Fitting a minibinder to the helices and loops of a plant cytidylyltransferase

The surface this binder covers is a patch of helices rich in leucines and aromatic side chains, bordered by loops that carry polar and charged residues. It belongs to chloroplastic 2-C-methyl-D-erythritol 4-phosphate cytidylyltransferase, an enzyme from flowering plants. None of these binders has been made or tested, so every structure and outcome here is computed.

The target sequence: MVGKQQPTTNTKSPFEALSTTENKPATPTVITNGMIREEDDVGRRSVAKRAGSESVKEKSVSVILLAGGKGKRMGASMPKQYLPLLGQPIALYSFYTFSHMIEVKEIVVVCDPSYKDIFQEIQTKWLVLLSDTKEKIHVDLKFAFPGKERQDSVYSGLQAVDLNSELVCIHDSARPLVTPGDVKKVLKDGWLNGAAVLGVPAKATIKEANSESFVVRTLDRKTLWEMQTPQVIKPELLKEGFELVNREGLEVTDDVSIVEHLKHPVYITEGSYTNIKVTTPDDLLLAERILSTS

The starting binder, 86 residues long: MSNKKLLFRIADALEEIAKNVKDESLKFRLIESIKKLRDAVRNDSDEIKDVIRELIEVVRELRKDHPDQYLYLQLIIHILEEILKQ

Co-folded model of the target and the binder:
């Protein structure tokens, strides 16, 4: 059964909290020991929880922003995540959102090096505007090379993640419209459960089909969810999942499927239907309309 | 530490953008709002919040007219909204 929980109330947008550069102040951190049950209950979420009811700590999250694609020098058409949305590359929209969230320590952009400058240039422009303020919005910006498959790109980004990060937040840059509120929710759920993913209940009727294109059965839509990003995973869990997957050659689909191979539960955080993936011209028009009504 | 310095920096940034605004009515309103902001900041005017609210509305229109600056203008709106909450 899908483990659906009521989302917690969103906290204020991190746009209201400016953060400093990579130098972090001594943040008062409530460090509580997680409780780990030695005899795990089969078929139930055993919770190895940190104590207390906690928001995700300031500067504790590393974002892996998947912005791969062919480089400009290959002569191919521009990858879809770099097409303009209201005049700016699609990938910059979620980059903006994460860059202004107090929970985020760093963003590792996984991209062809020919696209690095668009991220560096816009971050510099933001920092110039915000210089000399006590409210500091500065995330460390890092880059990693894309891999052949999605999981290879995630692995590449993971190698650059700060060792002290408490959460890895994996996001598809083709999803420009994710909100800070939904990010906060999935971060909290990932912290509490070890792994969480944004999703929405499936709206369409879904059929199982056989290899001859006949309907086998209609799936119960009440239990089906469409997966989105961010997908949030504790870094030690993600590393363990990659070790298993790579050693045994296991199939990977989305990012949390890596930890599903470990038999670790994955929580579904209900997101928004507006968190679309932009892959077609019609998607781009829809994204523009959604931004225009904000 | 001072909103005063930040508000002057915002005014300077918007003035640069104003140079390329094609809609003359919007350009005029933007320039007037920038002037009101600078005057209110320099004079420590008790009308500063009303001036900021007016500026936010003009910048929202500017964001629609100048999409190549969308995220930068969004940051400016956010900062102004945070100042209003103080």
């Amino acid at each position: 059964m899908v483990g659906k929980q009521q989302p917690t109330t969103n906290t204020k947008s991190p746009f209201e909290a400016l953060s400093t550069t990579e130098n972090k102040p001594a943040t008062p951190t409530v460090i509580t020991n997680g409780m780990i049950r030695e005899e795990d209950d089969v078929g139930r979420r055993s919770v190895a929880k940190r104590a207390g009811s906690e928001s995700v700590k300031e500067k504790s999250v590393s974002v892996i922003l998947l912005a791969g694609g062919k480089g400009k020098r290959m002569g191919a058409s521009m990858p879809k995540q770099y097409l303009p949305l209201l005049g700016q590359p699609i990938a910059l929209y979620s980059f903006y959102t994460f860059s202004h969230m107090i929970e985020v320590k760093e963003i590792v952009v996984v991209c062809d090096p020919s696209y690095k400058d668009i991220f560096q240039e816009i971050q510099t422009k933001w920092l110039v505007l915000l210089s000399d303020t006590k409210e500091k919005i500065h995330v460390d910006l890092k880059f990693a090379f894309p891999g052949k498959e999605r999981q290879d790109s995630v692995y590449s980004g993971l190698q650059a993640v700060d060792l002290n990060s408490e959460l890895v937040c994996i996001h598809d840059s083709a999803r420009p419209l994710v909100t800070p509120g939904d990010v906060k929710k999935v971060l909290k759920d990932g912290w509490l459960n070890g792994a969480a993913v944004l999703g929405v209940p499936a709206k369409a009727t879904i059929k199982e089909a056989n290899s001859e294109s006949f309907v086998v059965r209609t799936l119960d839509r009440k239990t089906l969810w469409e997966m989105q990003t961010p997908q949030v995973i504790k870094p030690e869990l993600l590393k363990e999942g990659f070790e298993l997957v790579n050693r045994e050659g296991l199939e990977v689909t989305d990012d949390v499927s890596i930890v599903e191979h470990l038999k670790h539960p994955v929580y579904i955080t209900e997101g928004s239907y507006t968190n679309i993936k932009v892959t077609t011209p019609d998607d781009l028009l829809l994204a523009e309309r959604i931004l225009s009504t904000s | 530490m001072s909103n005063k310095k930040l508000l002057f920096r915002i005014a300077d940034a918007l003035e640069e953008i104003a140079k390329n605004v094609k809609d003359e009515s919007l350009k005029f309103r933007l320039i007037e709002s920038i002037k009101k902001l600078r005057d209110a900041v320099r004079n420590d005017s008790d009308e500063i919040k009303d001036v900021i609210r007016e500026l936010i509305e003009v910048v929202r229109e500017l964001r629609k007219d100048h999409p190549d600056q969308y995220l930068y203008l969004q940051l400016i709106i956010h900062i102004l909204e945070e100042i209003l909450k103080q």

The binder lays its fourth helix across target Y93, Y96, W126 and L129, while its first helix meets the target loop running from S131 to E135. Each step edits the baseline, meaning the best design so far, and is compared with it.

We begin with Y70R and E82K, after which the interface is plausibly more stable. In the binder's fourth helix, R70 keeps the tyrosine's packing against target L86 and Y93 and its backbone hydrogen bond to Q88, while trading contact with L291 for packing on Q88. Further along, E82 only grazed the target, but K82 forms a salt bridge with target E135. Pairing opposite charges is an appealing explanation, though the edits arrive together and neither can claim the gain. Both enter the baseline.

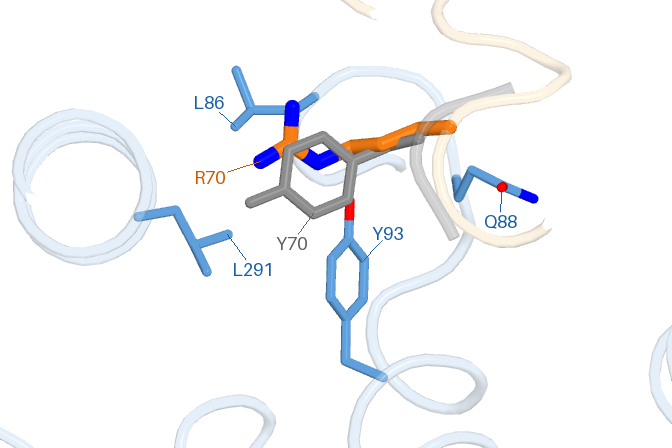
Y70R beside target L86, Q88, Y93 and L291, with the old side chain gray, the new one orange and target residues blue. In every panel, a dashed line is a polar contact in that particular model; the text counts only contacts that most of the models share.

Given L75F, the model expects improved binding. The leucine, midway along the fourth helix, touched target Y96, H100, W126 and L129. Phenylalanine gives up the Y96 contacts, keeps the rest and extends to L130 and I137, while binder Q74 picks up a backbone hydrogen bond to Y96. The larger ring probably fills this hydrophobic hollow more completely. F75 is carried forward.

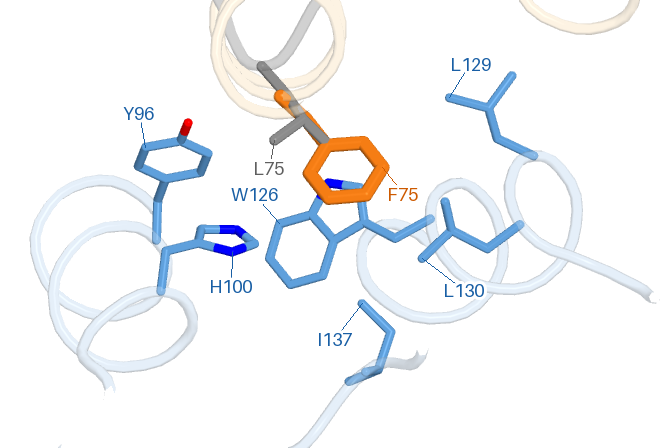
L75F among target Y96, H100, W126, L129, L130 and I137.

In this model, Y72H appears to leave the binder far worse at binding. Both rings pack on target K125, so the direct contact explains little. Elsewhere, binder Q69 loses its hydrogen bond to K125, and binder R9 loses one to the backbone of target L129. The larger tyrosine may help hold these neighbors in place, and it stays.

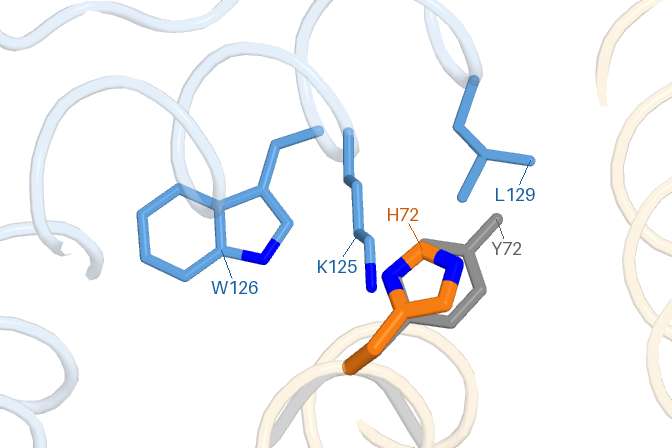
Y72H near target K125, W126 and L129.

With R9Q and K82E included, the binder is predicted to underperform the baseline. From the first helix, R9 donates hydrogen bonds to the backbone of target V128, L129 and S131. The shorter glutamine misses V128 and no longer packs on S131. Meanwhile, returning position 82 to glutamate removes the salt bridge with target E135. Either loss could matter, and neither edit is kept.

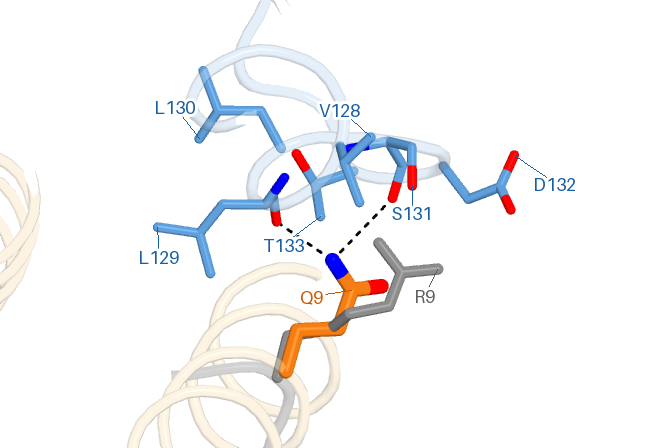
R9Q beside the target stretch from V128 to T133.

Consider L6H with Q86M. Relative to the baseline, predicted affinity is sharply lowered. Binder L6, in the first helix, packs on target L130, T133 and E135, whereas histidine holds only L130. At the binder's tail, Q86 merely brushed target E135, and methionine finds no lasting partner. The lost leucine packing seems the likelier cause, although the pair cannot be separated. The baseline stands.

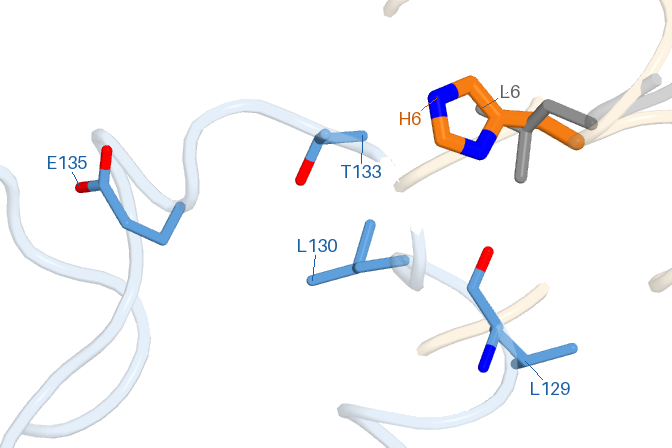
L6H next to target L129, L130, T133 and E135.

Given M1Y, R70Q and F75L, the variant is expected to fall far short of the baseline in binding. At the binder's N-terminus, tyrosine drops the methionine's contact with target K134. Q70 stays with target Q88 but lets go of L86 and Y93, and L75 retreats from target H100, L130 and I137. That last change agrees with the earlier advantage of phenylalanine, but packing thins at every edited site. All are set aside.

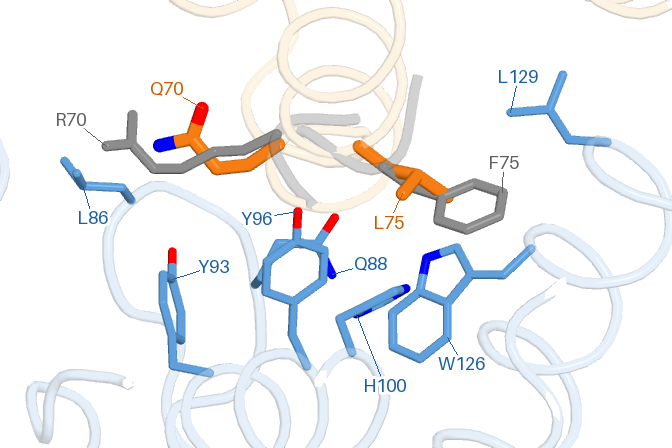
F75L and R70Q with target L86, Q88, Y93, Y96, H100, W126 and L129.

After M1Q, R70V and L71H, the interface is plausibly less stable. Q1 loses target K134, and the short V70 packs only on target Q88, without the backbone hydrogen bond. Binder L71 sits among target Q88, L92, Y93, Y96 and I122. Histidine touches the same residues but also loses its backbone bond to Q88, and a polar ring may suit this largely greasy pocket poorly. The baseline is unchanged.

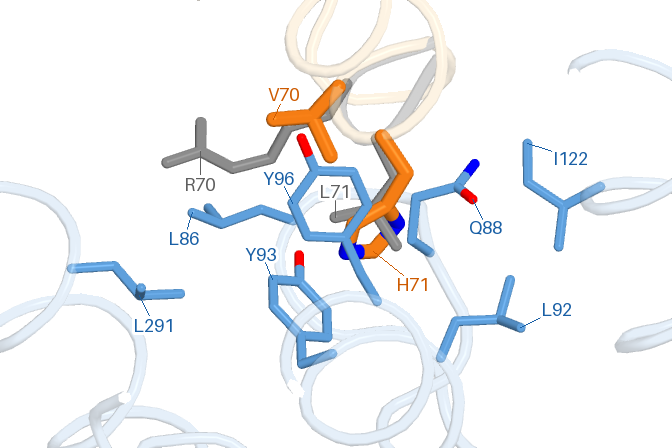
L71H and R70V against target L86, Q88, L92, Y93, Y96, I122 and L291.

Given K5Y and R70F, the model expects diminished binding. In the first helix, K5 lies against target D132, while tyrosine moves over to T133 and removes a positive charge from beside the aspartate. F70 keeps the arginine's contacts with target L86, Y93 and Q88 and adds L291. The extra hydrophobic contact does not make the pair a gain, so K5 and R70 remain.

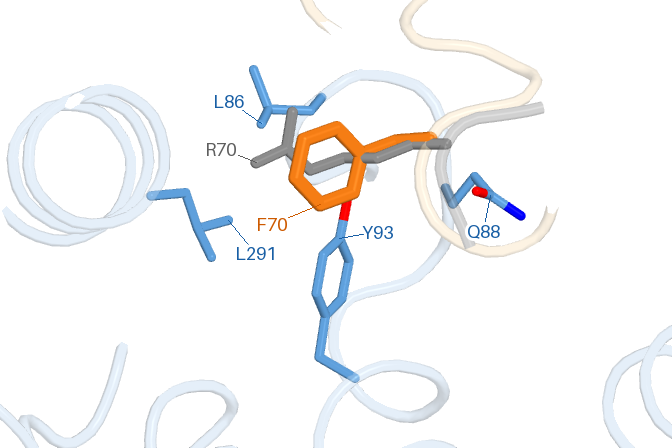
R70F beside target L86, Q88, Y93 and L291.

In this model, L6I, A13L and Q74T together appear to make a far poorer binder. The variant cannot be placed on the target with confidence, so there are no new contacts to read. In the baseline, L6 packs on target L130, T133 and E135, A13 skims target L129, and Q74 packs on and hydrogen bonds to target Y96. Isoleucine and threonine branch close to the backbone, which helices tend to disfavor, and leucine could crowd position 13, but these are guesses. None is adopted.

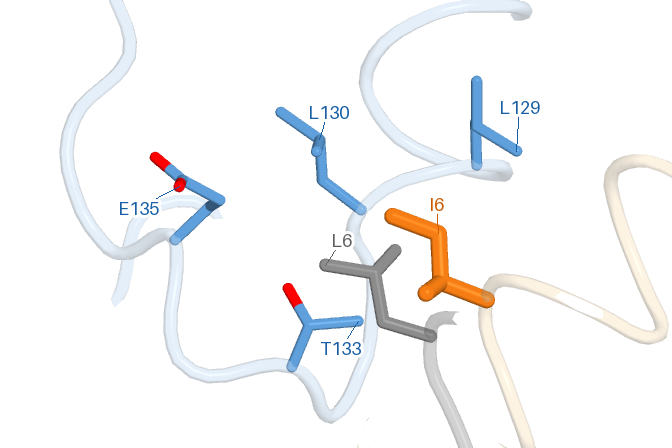
L6I with target L129, L130, T133 and E135.

With Y72I in place, the binder is predicted to trail the baseline by a wide margin. Tyrosine packs on target K125, but isoleucine only grazes K125 and W126. Binder R9, Q69 and Q74 lose hydrogen bonds to target L129, K125 and Y96 respectively. Since histidine also fares badly, neither a smaller ring nor hydrophobic bulk seems enough to replace this tyrosine. Y72 is retained.

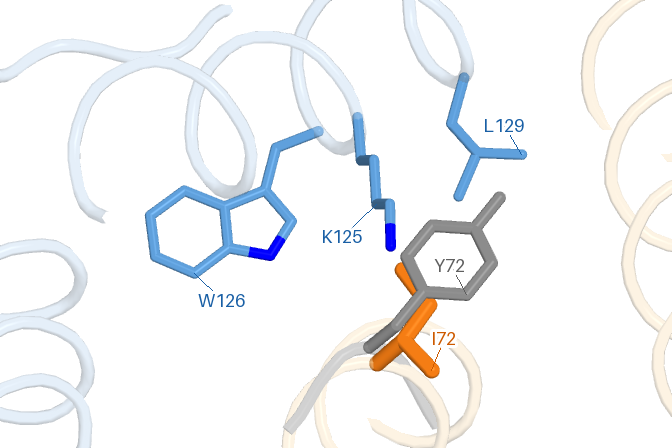
Y72I near target K125, W126 and L129.

Consider S2G, Q69E and H78D. Relative to the baseline, predicted affinity is raised. In the loop before the fourth helix, E69 turns a hydrogen bond with target K125 into a salt bridge. Within that helix, D78 hydrogen bonds to target Y96, which histidine hardly reached, and binder F75 now engages Y96 too. G2 only brushes target K134. The new polar pairings plausibly outweigh some lost contacts with target L129 and L130, though no edit is tested alone. All three join the baseline.

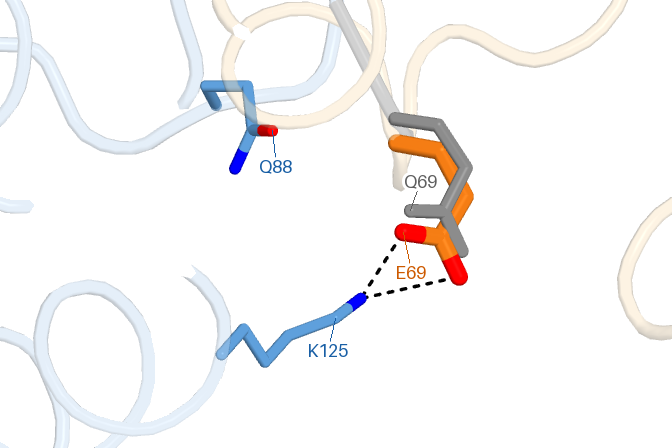
Q69E with target Q88 and K125.

Given R70Y, F75L and I79L, the variant is expected to bind less well than the baseline. The binder shifts on the target, with Y70 making the same contacts as arginine. L79, in the fourth helix, packs on target L130 and E135, where isoleucine made only glancing contact with L129 and L130. However, L75 loses target L130 and I137, and the gain at 79 apparently does not make up for the other changes. The edits are dropped.

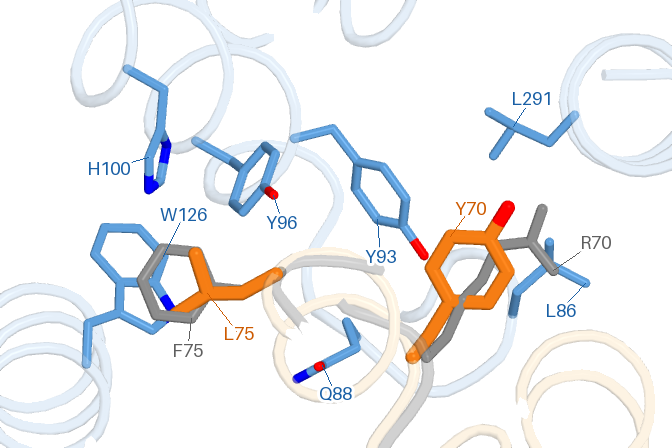
F75L and R70Y with target L86, Q88, Y93, Y96, H100, W126 and L291, the old binder laid onto the new pose.

After R9Y, P67Y and D68S, the interface is plausibly much less stable. Y9 packs on target L129, S131 and T133 and hydrogen bonds to D132, but gives up the arginine's bonds to the backbone of V128 and S131. In the binder's loop, Y67 gains packing on target L86, while S68, like the aspartate, only skims G87 and Q88. Losing the arginine's bonds may be costly, and replacing proline could loosen the loop. The baseline holds.

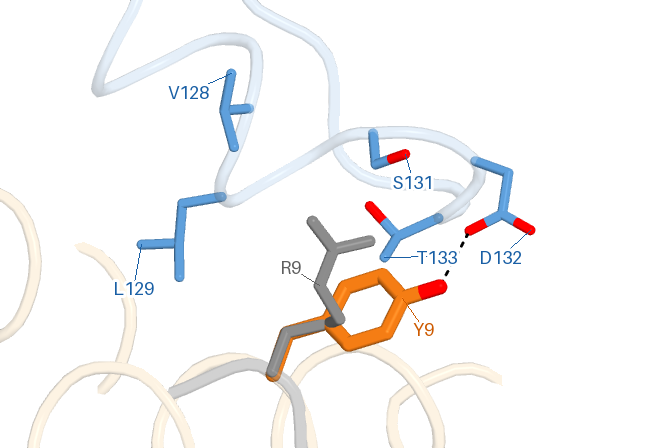
R9Y beside target V128, L129, S131, D132 and T133.

Given L71F, F75D and D78N, the model expects greatly diminished binding. The binder shifts again. F71 occupies the leucine's pocket but loses the backbone hydrogen bond to target Q88, while N78 preserves the bond to target Y96. D75 hydrogen bonds to Y96 and H100 but abandons target L129, L130 and I137. A charge in that hydrophobic hollow is the likeliest culprit, though it is not isolated. These edits are discarded.

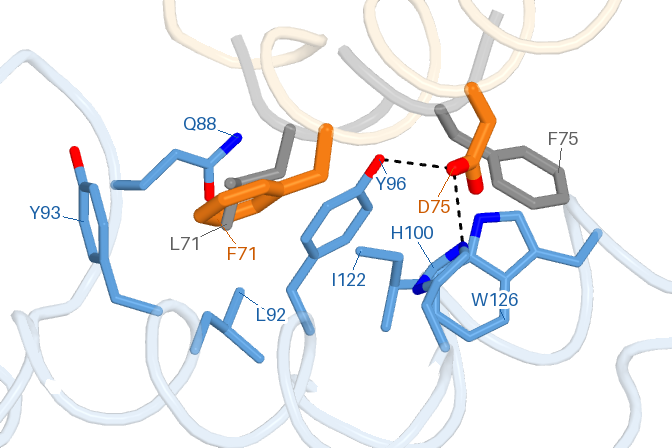
L71F and F75D among target Q88, L92, Y93, Y96, H100, I122 and W126.

The best design overall carries S2G, Q69E, Y70R, L75F, H78D and E82K. It is predicted to bind far better than the start, and its interface is modelled with confidence.

Its sequence: MGNKKLLFRIADALEEIAKNVKDESLKFRLIESIKKLRDAVRNDSDEIKDVIRELIEVVRELRKDHPDERLYLQFIIDILEKILKQ

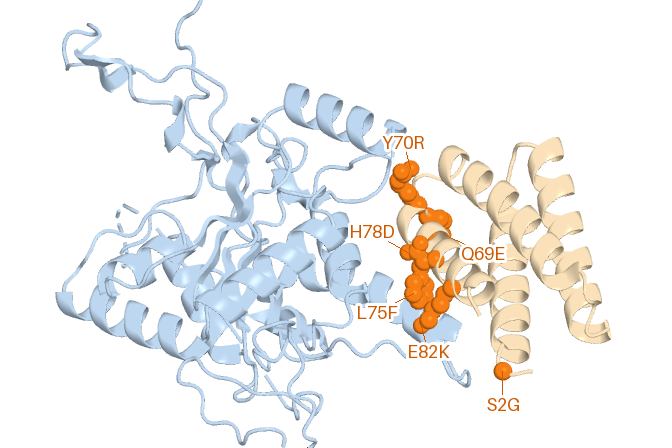
The whole final complex, with the target pale blue, the binder pale orange and side chains that differ from the start as orange spheres.

For this target, the predictions favor a hydrophobic center on the binder's fourth helix: leucine at 71 against target L92, Y93, Y96 and I122, tyrosine at 72 against K125, and phenylalanine at 75 reaching from Y96 and W126 to L130 and I137. The single edits at 72 and 75 give the firmest evidence.

Around that center, on evidence from combined edits, the predictions favor polar side chains matched to the target: E69 with target K125, K82 with target E135, and Q74 and D78 with target Y96. The long R70 spans target L86, Q88 and Y93. On the first helix, K5 meets target D132, L6 packs on T133 and E135, and R9 bonds to the backbone of V128 and S131. The predictions argue against shrinking the side chain at 72 or 75 and, more tentatively, against putting a charge at 75 or replacing L6, R9 or L71.